Student: The target is the bacterial crossover junction endodeoxyribonuclease RuvC: MIILGIDPGLERIGYGVIRREGSKLTPIAYGLIQTPRISVPDRVRLIHEQVLEIIDLHHPDSIATERLLFTVNKTTAMDVAKALGVILLASSLRGLPWAEYSPPEVKQSVVGNGNADKKQVQFMVQRILGLEKPPKPDDVADALAIAITHAFRSRIVIPA

The starting design is a 64-residue minibinder: MLKLMLKRSWGQFEIRVYKYKVGDRIISIRLLYNKKKNTVYVLISEFTEEGIQLGYGFEADIKL

Where does it sit?

Tutor: Across target strands bearing Arg12, Tyr30 and Gln34, a loop around Pro36, and a helix carrying Asp42, Leu46 and Glu53. Every structure and outcome here is computed, with nothing measured.

Student: In the binder's strands, Leu43 rests against target Gln34 and Glu59 hydrogen-bonds to it. How does binding shift, if at all, with p.Leu43Glu/p.Glu59Asp?

Tutor: Predicted binding shifts far downward, with no reliable pose. Charging a packing residue and shortening a hydrogen-bond partner could each hurt, but their effects aren't separated.

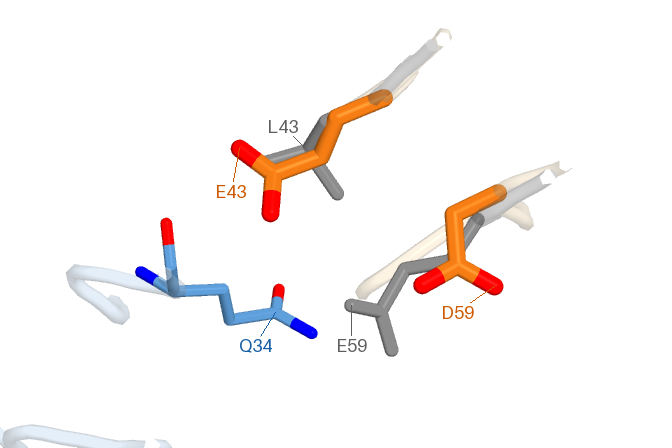
Edits p.Leu43Glu/p.Glu59Asp overlaid on the earlier pose near target Gln34, with old side chains gray, new ones orange and target residues blue. Only one of the repeated predictions is pictured each time, with dashes for its possible hydrogen bonds; the text follows the consensus of the predictions, so the two can differ.

Student: Binder Tyr41, in the fourth strand, leans on target Pro36. Does binding rise after p.Tyr41Arg?

Tutor: No, it is predicted to fall, and the placement becomes uncertain. Proline probably suits an aromatic face better than a flexible, charged chain.

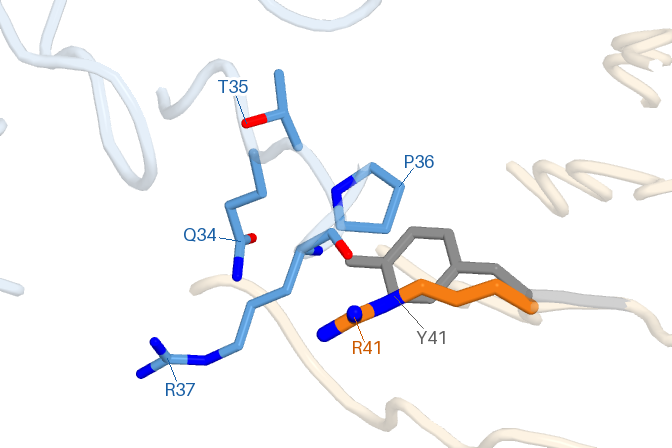
Edit p.Tyr41Arg overlaid near target Gln34, Thr35 and Pro36.

Student: Binder Trp10, in the first strand, hydrogen-bonds to target Asp42 and lies against Arg45 and Leu46. The binder's loop residue Ile52 meets target Tyr30. Would p.Trp10Tyr/p.Ile52Met mature affinity?

Tutor: No, it sharply erodes predicted affinity, leaving no dependable pose. Tyrosine may cover the helix less well, though this mutant cannot assign blame.

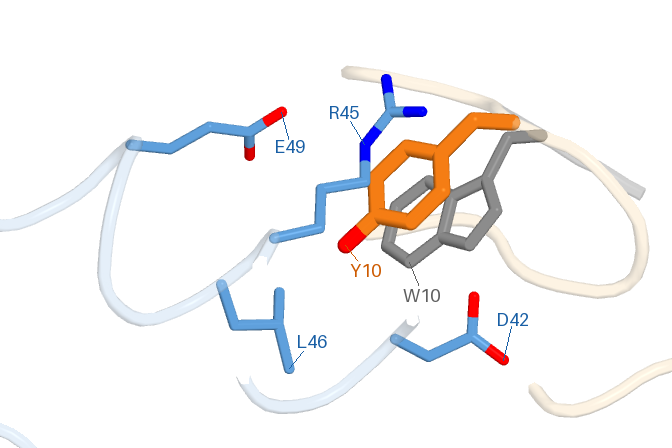
Edit p.Trp10Tyr overlaid near target Asp42, Arg45 and Leu46.

Student: In the binder's loop, Gln53 touches target Gly31 and hydrogen-bonds to the backbones of target Tyr30 and Leu32. How does binding shift with p.Gln53Met?

Tutor: Downward in the prediction, with no clear placement. Methionine lacks glutamine's amide, so it probably forfeits the bond to target Leu32.

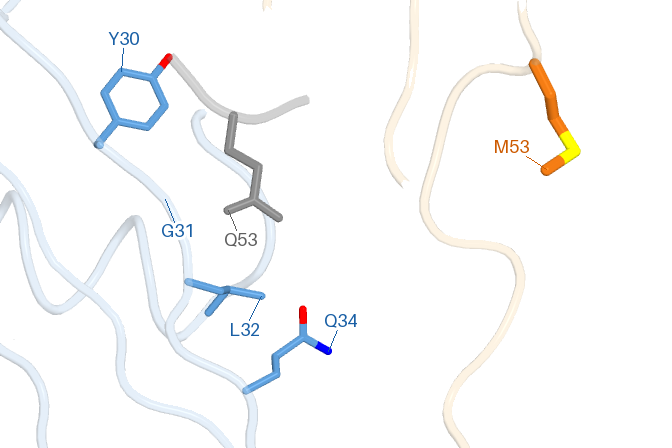
Edit p.Gln53Met overlaid near target Tyr30, Gly31 and Leu32.

Student: Binder Glu50, in the loop, grazes target Ile28 and Ala29, while binder Trp10 lies on the helix. Does binding rise after p.Trp10Tyr/p.Glu50Val?

Tutor: No, computed binding falls steeply, and the pose is unresolved. Both mutants containing Tyr10 fare badly, suggesting that tryptophan's larger ring matters, although neither isolates it.

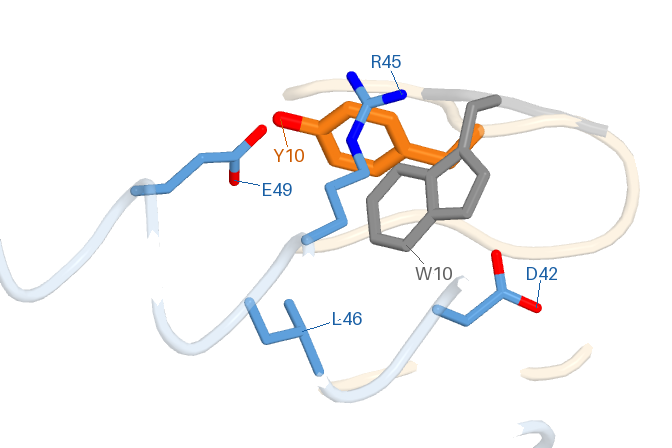
Edit p.Trp10Tyr overlaid beside target Asp42, Arg45, Leu46 and Glu49.

Student: Back to binder Tyr41, on target Pro36. Would p.Tyr41Trp count as affinity-maturing?

Tutor: Yes, it matures predicted affinity. Trp41 spreads across target Gln34, Thr35 and Pro36, so its broader ring probably buries more surface. This becomes the best design so far.

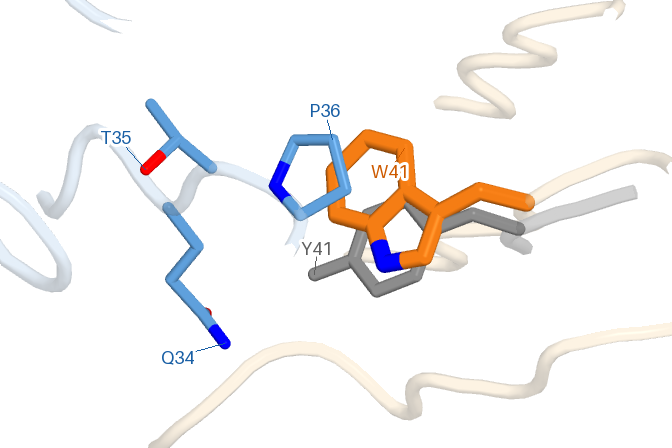
Edit p.Tyr41Trp beside target Gln34, Thr35 and Pro36.

Student: Binder Phe47, in the fourth strand, only brushes target Tyr15. Which way does binding shift on adding p.Phe47Ile?

Tutor: Far downward, as modelled. Ile47 makes no lasting contact. Binder Gln53 trades its contacts with target Gly31 and Leu32 for a hydrogen bond to Tyr15, and binder Tyr56 leaves target Arg12, although binder Leu32 settles against target Pro36. The phenyl ring may help position the neighboring loop.

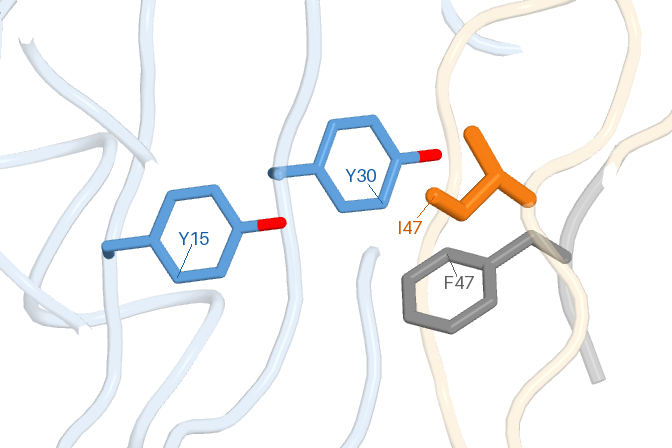
Edit p.Phe47Ile with target Tyr15 and Tyr30.

Student: In the best design so far, binder Leu32, in the third strand, lightly touches target Pro36, Ile38 and Leu46. Does binding rise after p.Leu32Glu?

Tutor: No, expected binding falls heavily, and no convincing pose emerges. Those neighbors are nonpolar, so burying a charge among them is probably costly.

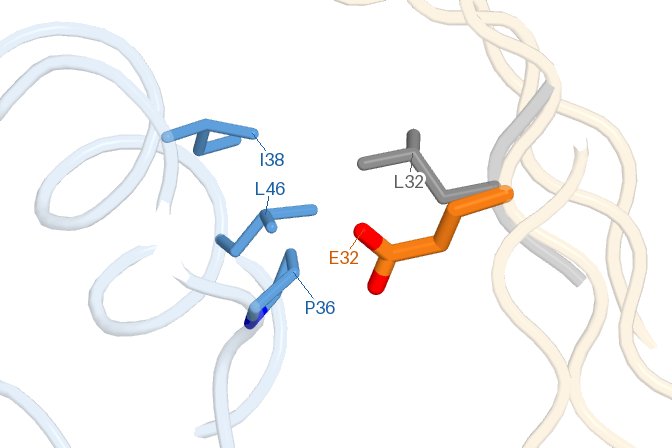
Edit p.Leu32Glu overlaid near target Pro36, Ile38 and Leu46.

Student: The binder's loop residue Gly55 just reaches target Leu32. Would p.Gly55Ile mature affinity?

Tutor: No, it greatly erodes modelled affinity, leaving the placement in doubt. A branched side chain may crowd or distort the loop.

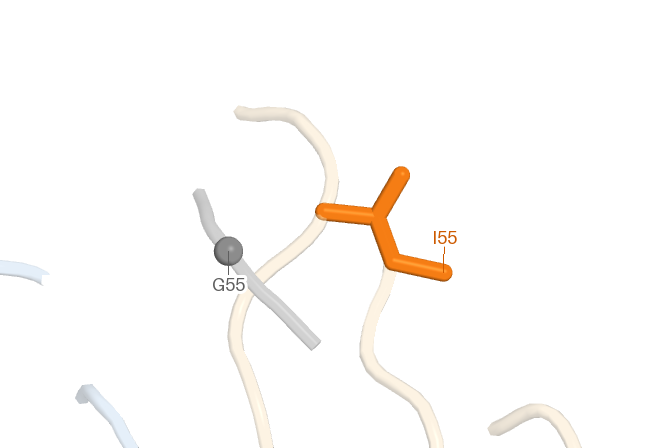
Edit p.Gly55Ile overlaid on the earlier pose, with no target residue close enough to draw.

Student: At that same glycine near target Leu32, how does binding shift with p.Gly55Ser?

Tutor: The prediction again shifts far downward, without a trustworthy pose. Since even small serine fares badly, the loop may need backbone angles that favor glycine, or have no spare room.

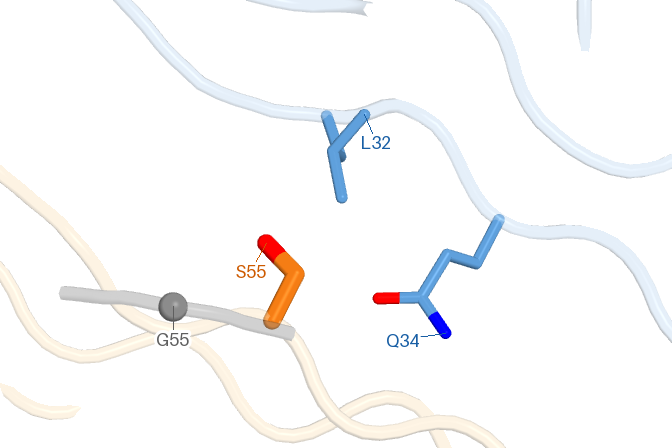
Edit p.Gly55Ser overlaid near target Leu32 and Gln34.

Student: Binder Ile52 sits against target Tyr30. Does binding rise after p.Ile52Leu?

Tutor: No, predicted binding falls sharply. There is no reliable pose whose contacts could explain it. The residues are similarly hydrophobic, so shape may be what matters.

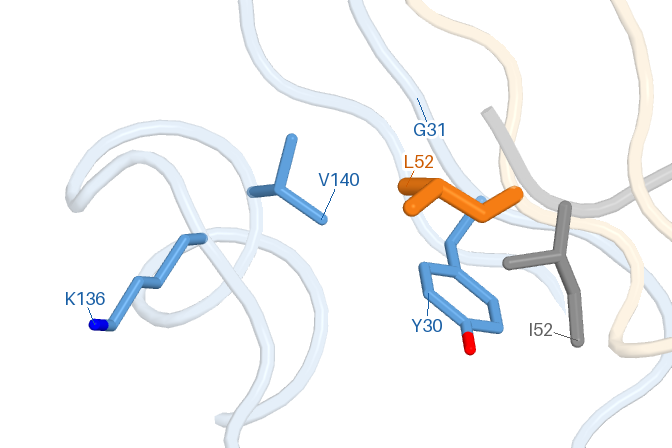
Edit p.Ile52Leu with target Tyr30, Gly31, Lys136 and Val140.

Student: Binder Ile15, in the second strand, skims target Leu46. Would p.Ile15Tyr be affinity-maturing?

Tutor: Yes, computed affinity improves. Tyr15 rests against target Leu46, and binder Arg8 gains a salt bridge to target Glu49. The longer aromatic side chain probably fills a gap beside the helix. It joins Trp41 in the best design so far.

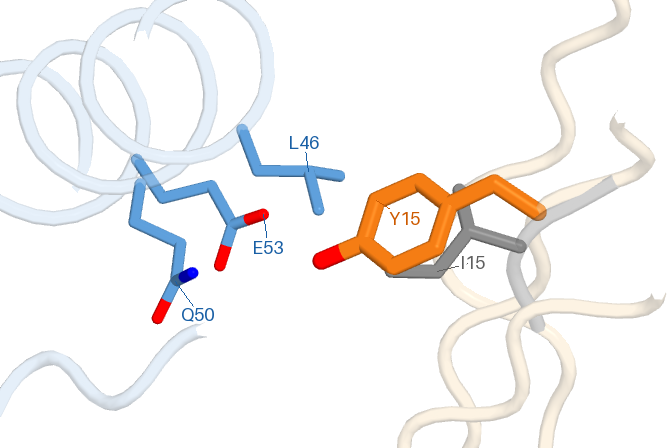
Edit p.Ile15Tyr beside target Leu46, Gln50 and Glu53.

Student: Binder Trp41 covers target Gln34 through Pro36, and the binder's loop residue Gly57 makes a backbone hydrogen bond to that glutamine. How does binding shift with p.Trp41Asp/p.Gly57His?

Tutor: It is predicted to drop a long way, with no settled pose. Aspartate removes the aromatic surface and histidine may strain the loop; either could be responsible.

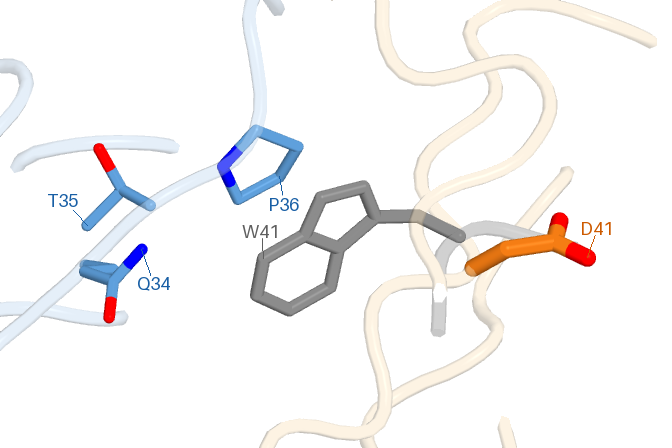
Edit p.Trp41Asp overlaid near target Gln34, Thr35 and Pro36.

Student: Binder Trp41 still covers that patch, and binder Glu50 grazes target Ile28, Ala29 and His58. Does binding rise after p.Trp41Ile/p.Glu50Tyr?

Tutor: No, modelled binding falls steeply. Ile41 keeps only target Pro36, Tyr50 merely brushes target Ile28 and Ala29, and binder Leu43 loses target Gln34. Binder Leu6, Arg8 and Glu59 gain packing against target Glu53, Glu49 and Pro36, respectively, apparently without compensating. Losing the broad ring is a plausible cause, but it isn't isolated.

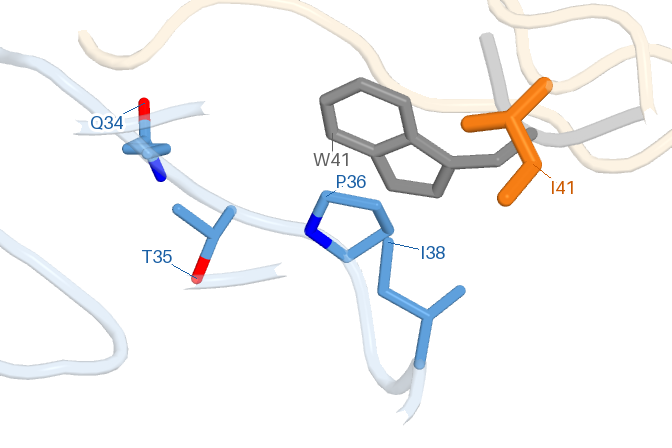
Edit p.Trp41Ile with target Gln34, Thr35, Pro36 and Ile38.

Student: In the loop, binder Gly51 hydrogen-bonds backbone to backbone with target Tyr30. Would p.Gly51Ile mature affinity?

Tutor: No, it severely erodes expected affinity, and the placement is unclear. Isoleucine probably disfavors the conformation that lets those backbones pair.

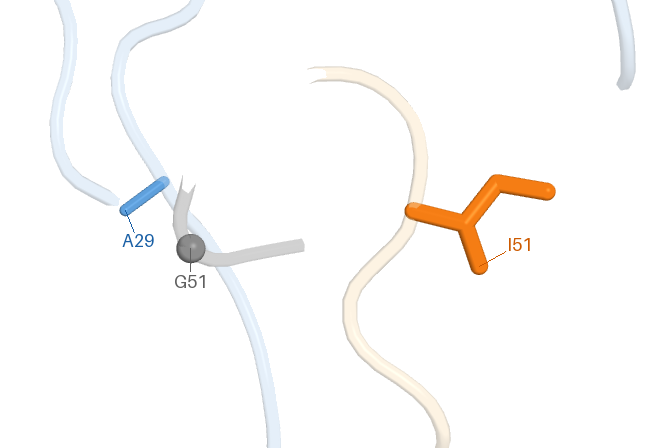
Edit p.Gly51Ile overlaid near target Ala29.

Student: Binder Ile52 contacts target Tyr30, and its loop neighbor Tyr56 lies against target Arg12, Leu32 and Pro137. How does binding shift with p.Ile52Met/p.Tyr56Glu?

Tutor: Predicted binding shifts upward, and both edits are kept. Met52 stretches along target Pro27, Ile28, Ala29 and Tyr30, perhaps because an unbranched chain fits where isoleucine and leucine cannot. Glu56 forms a salt bridge with target Arg12 while still touching target Leu32 and Pro137. Neither edit earns sole credit, and Met52 fares badly in the mutant containing Tyr10.

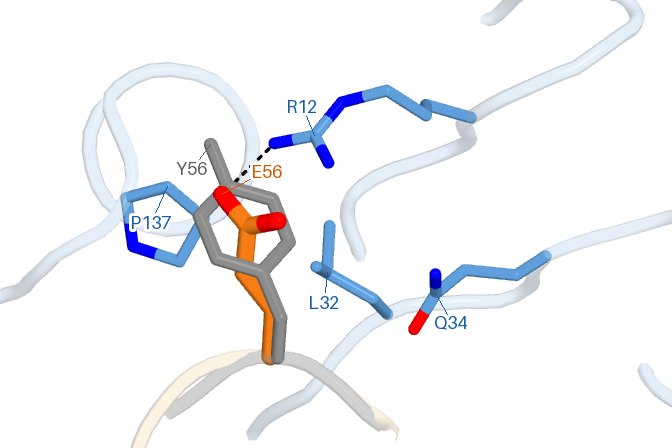
Edit p.Tyr56Glu beside target Arg12, Leu32, Gln34 and Pro137.

Student: Which design is best overall?

Tutor: The one carrying p.Ile15Tyr/p.Tyr41Trp/p.Ile52Met/p.Tyr56Glu, which has a confidently modelled interface and is predicted to bind far better than the start: MLKLMLKRSWGQFEYRVYKYKVGDRIISIRLLYNKKKNTVWVLISEFTEEGMQLGEGFEADIKL

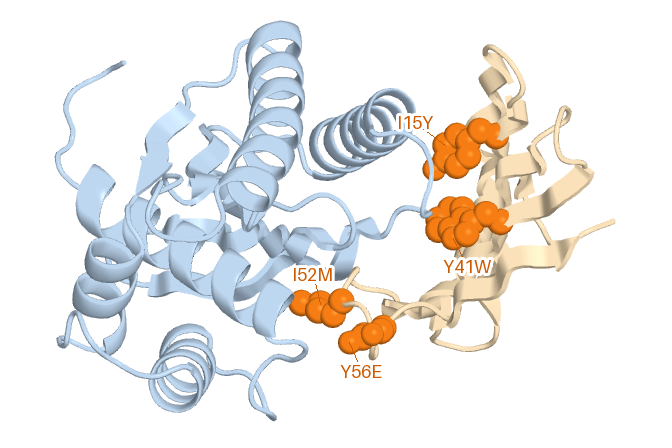
The final complex, with the target pale blue, the binder pale orange and side chains that differ from the start as orange spheres.

Student: What does this target want from a binder?

Tutor: Along the target helix, the predictions favor aromatics: binder Trp10 and Tyr15 at target Leu46, with binder Phe13 against target Ile38 and Asp42. Binder Arg8 and Arg30 pair with target Glu49 and Glu53, though no mutant tests those arginines or Phe13.

Over target Gln34 through Pro36, they favor a broad ring at binder position 41, with nonpolar Leu43 beside it. In the binder's loop, they favor Gly51 and Gln53 bonding to the target backbone, and flexible Met52 together with acidic Glu56, which faces target Arg12.

They argue against charge at binder positions 32 and 41, adding side chains at Gly51 or Gly55, removing Gln53's amide, and probably shrinking Trp10. Even hydrophobic swaps such as p.Phe47Ile and p.Ile52Leu are costly in the predictions, and a residue that hardly touches the target is not necessarily free to change.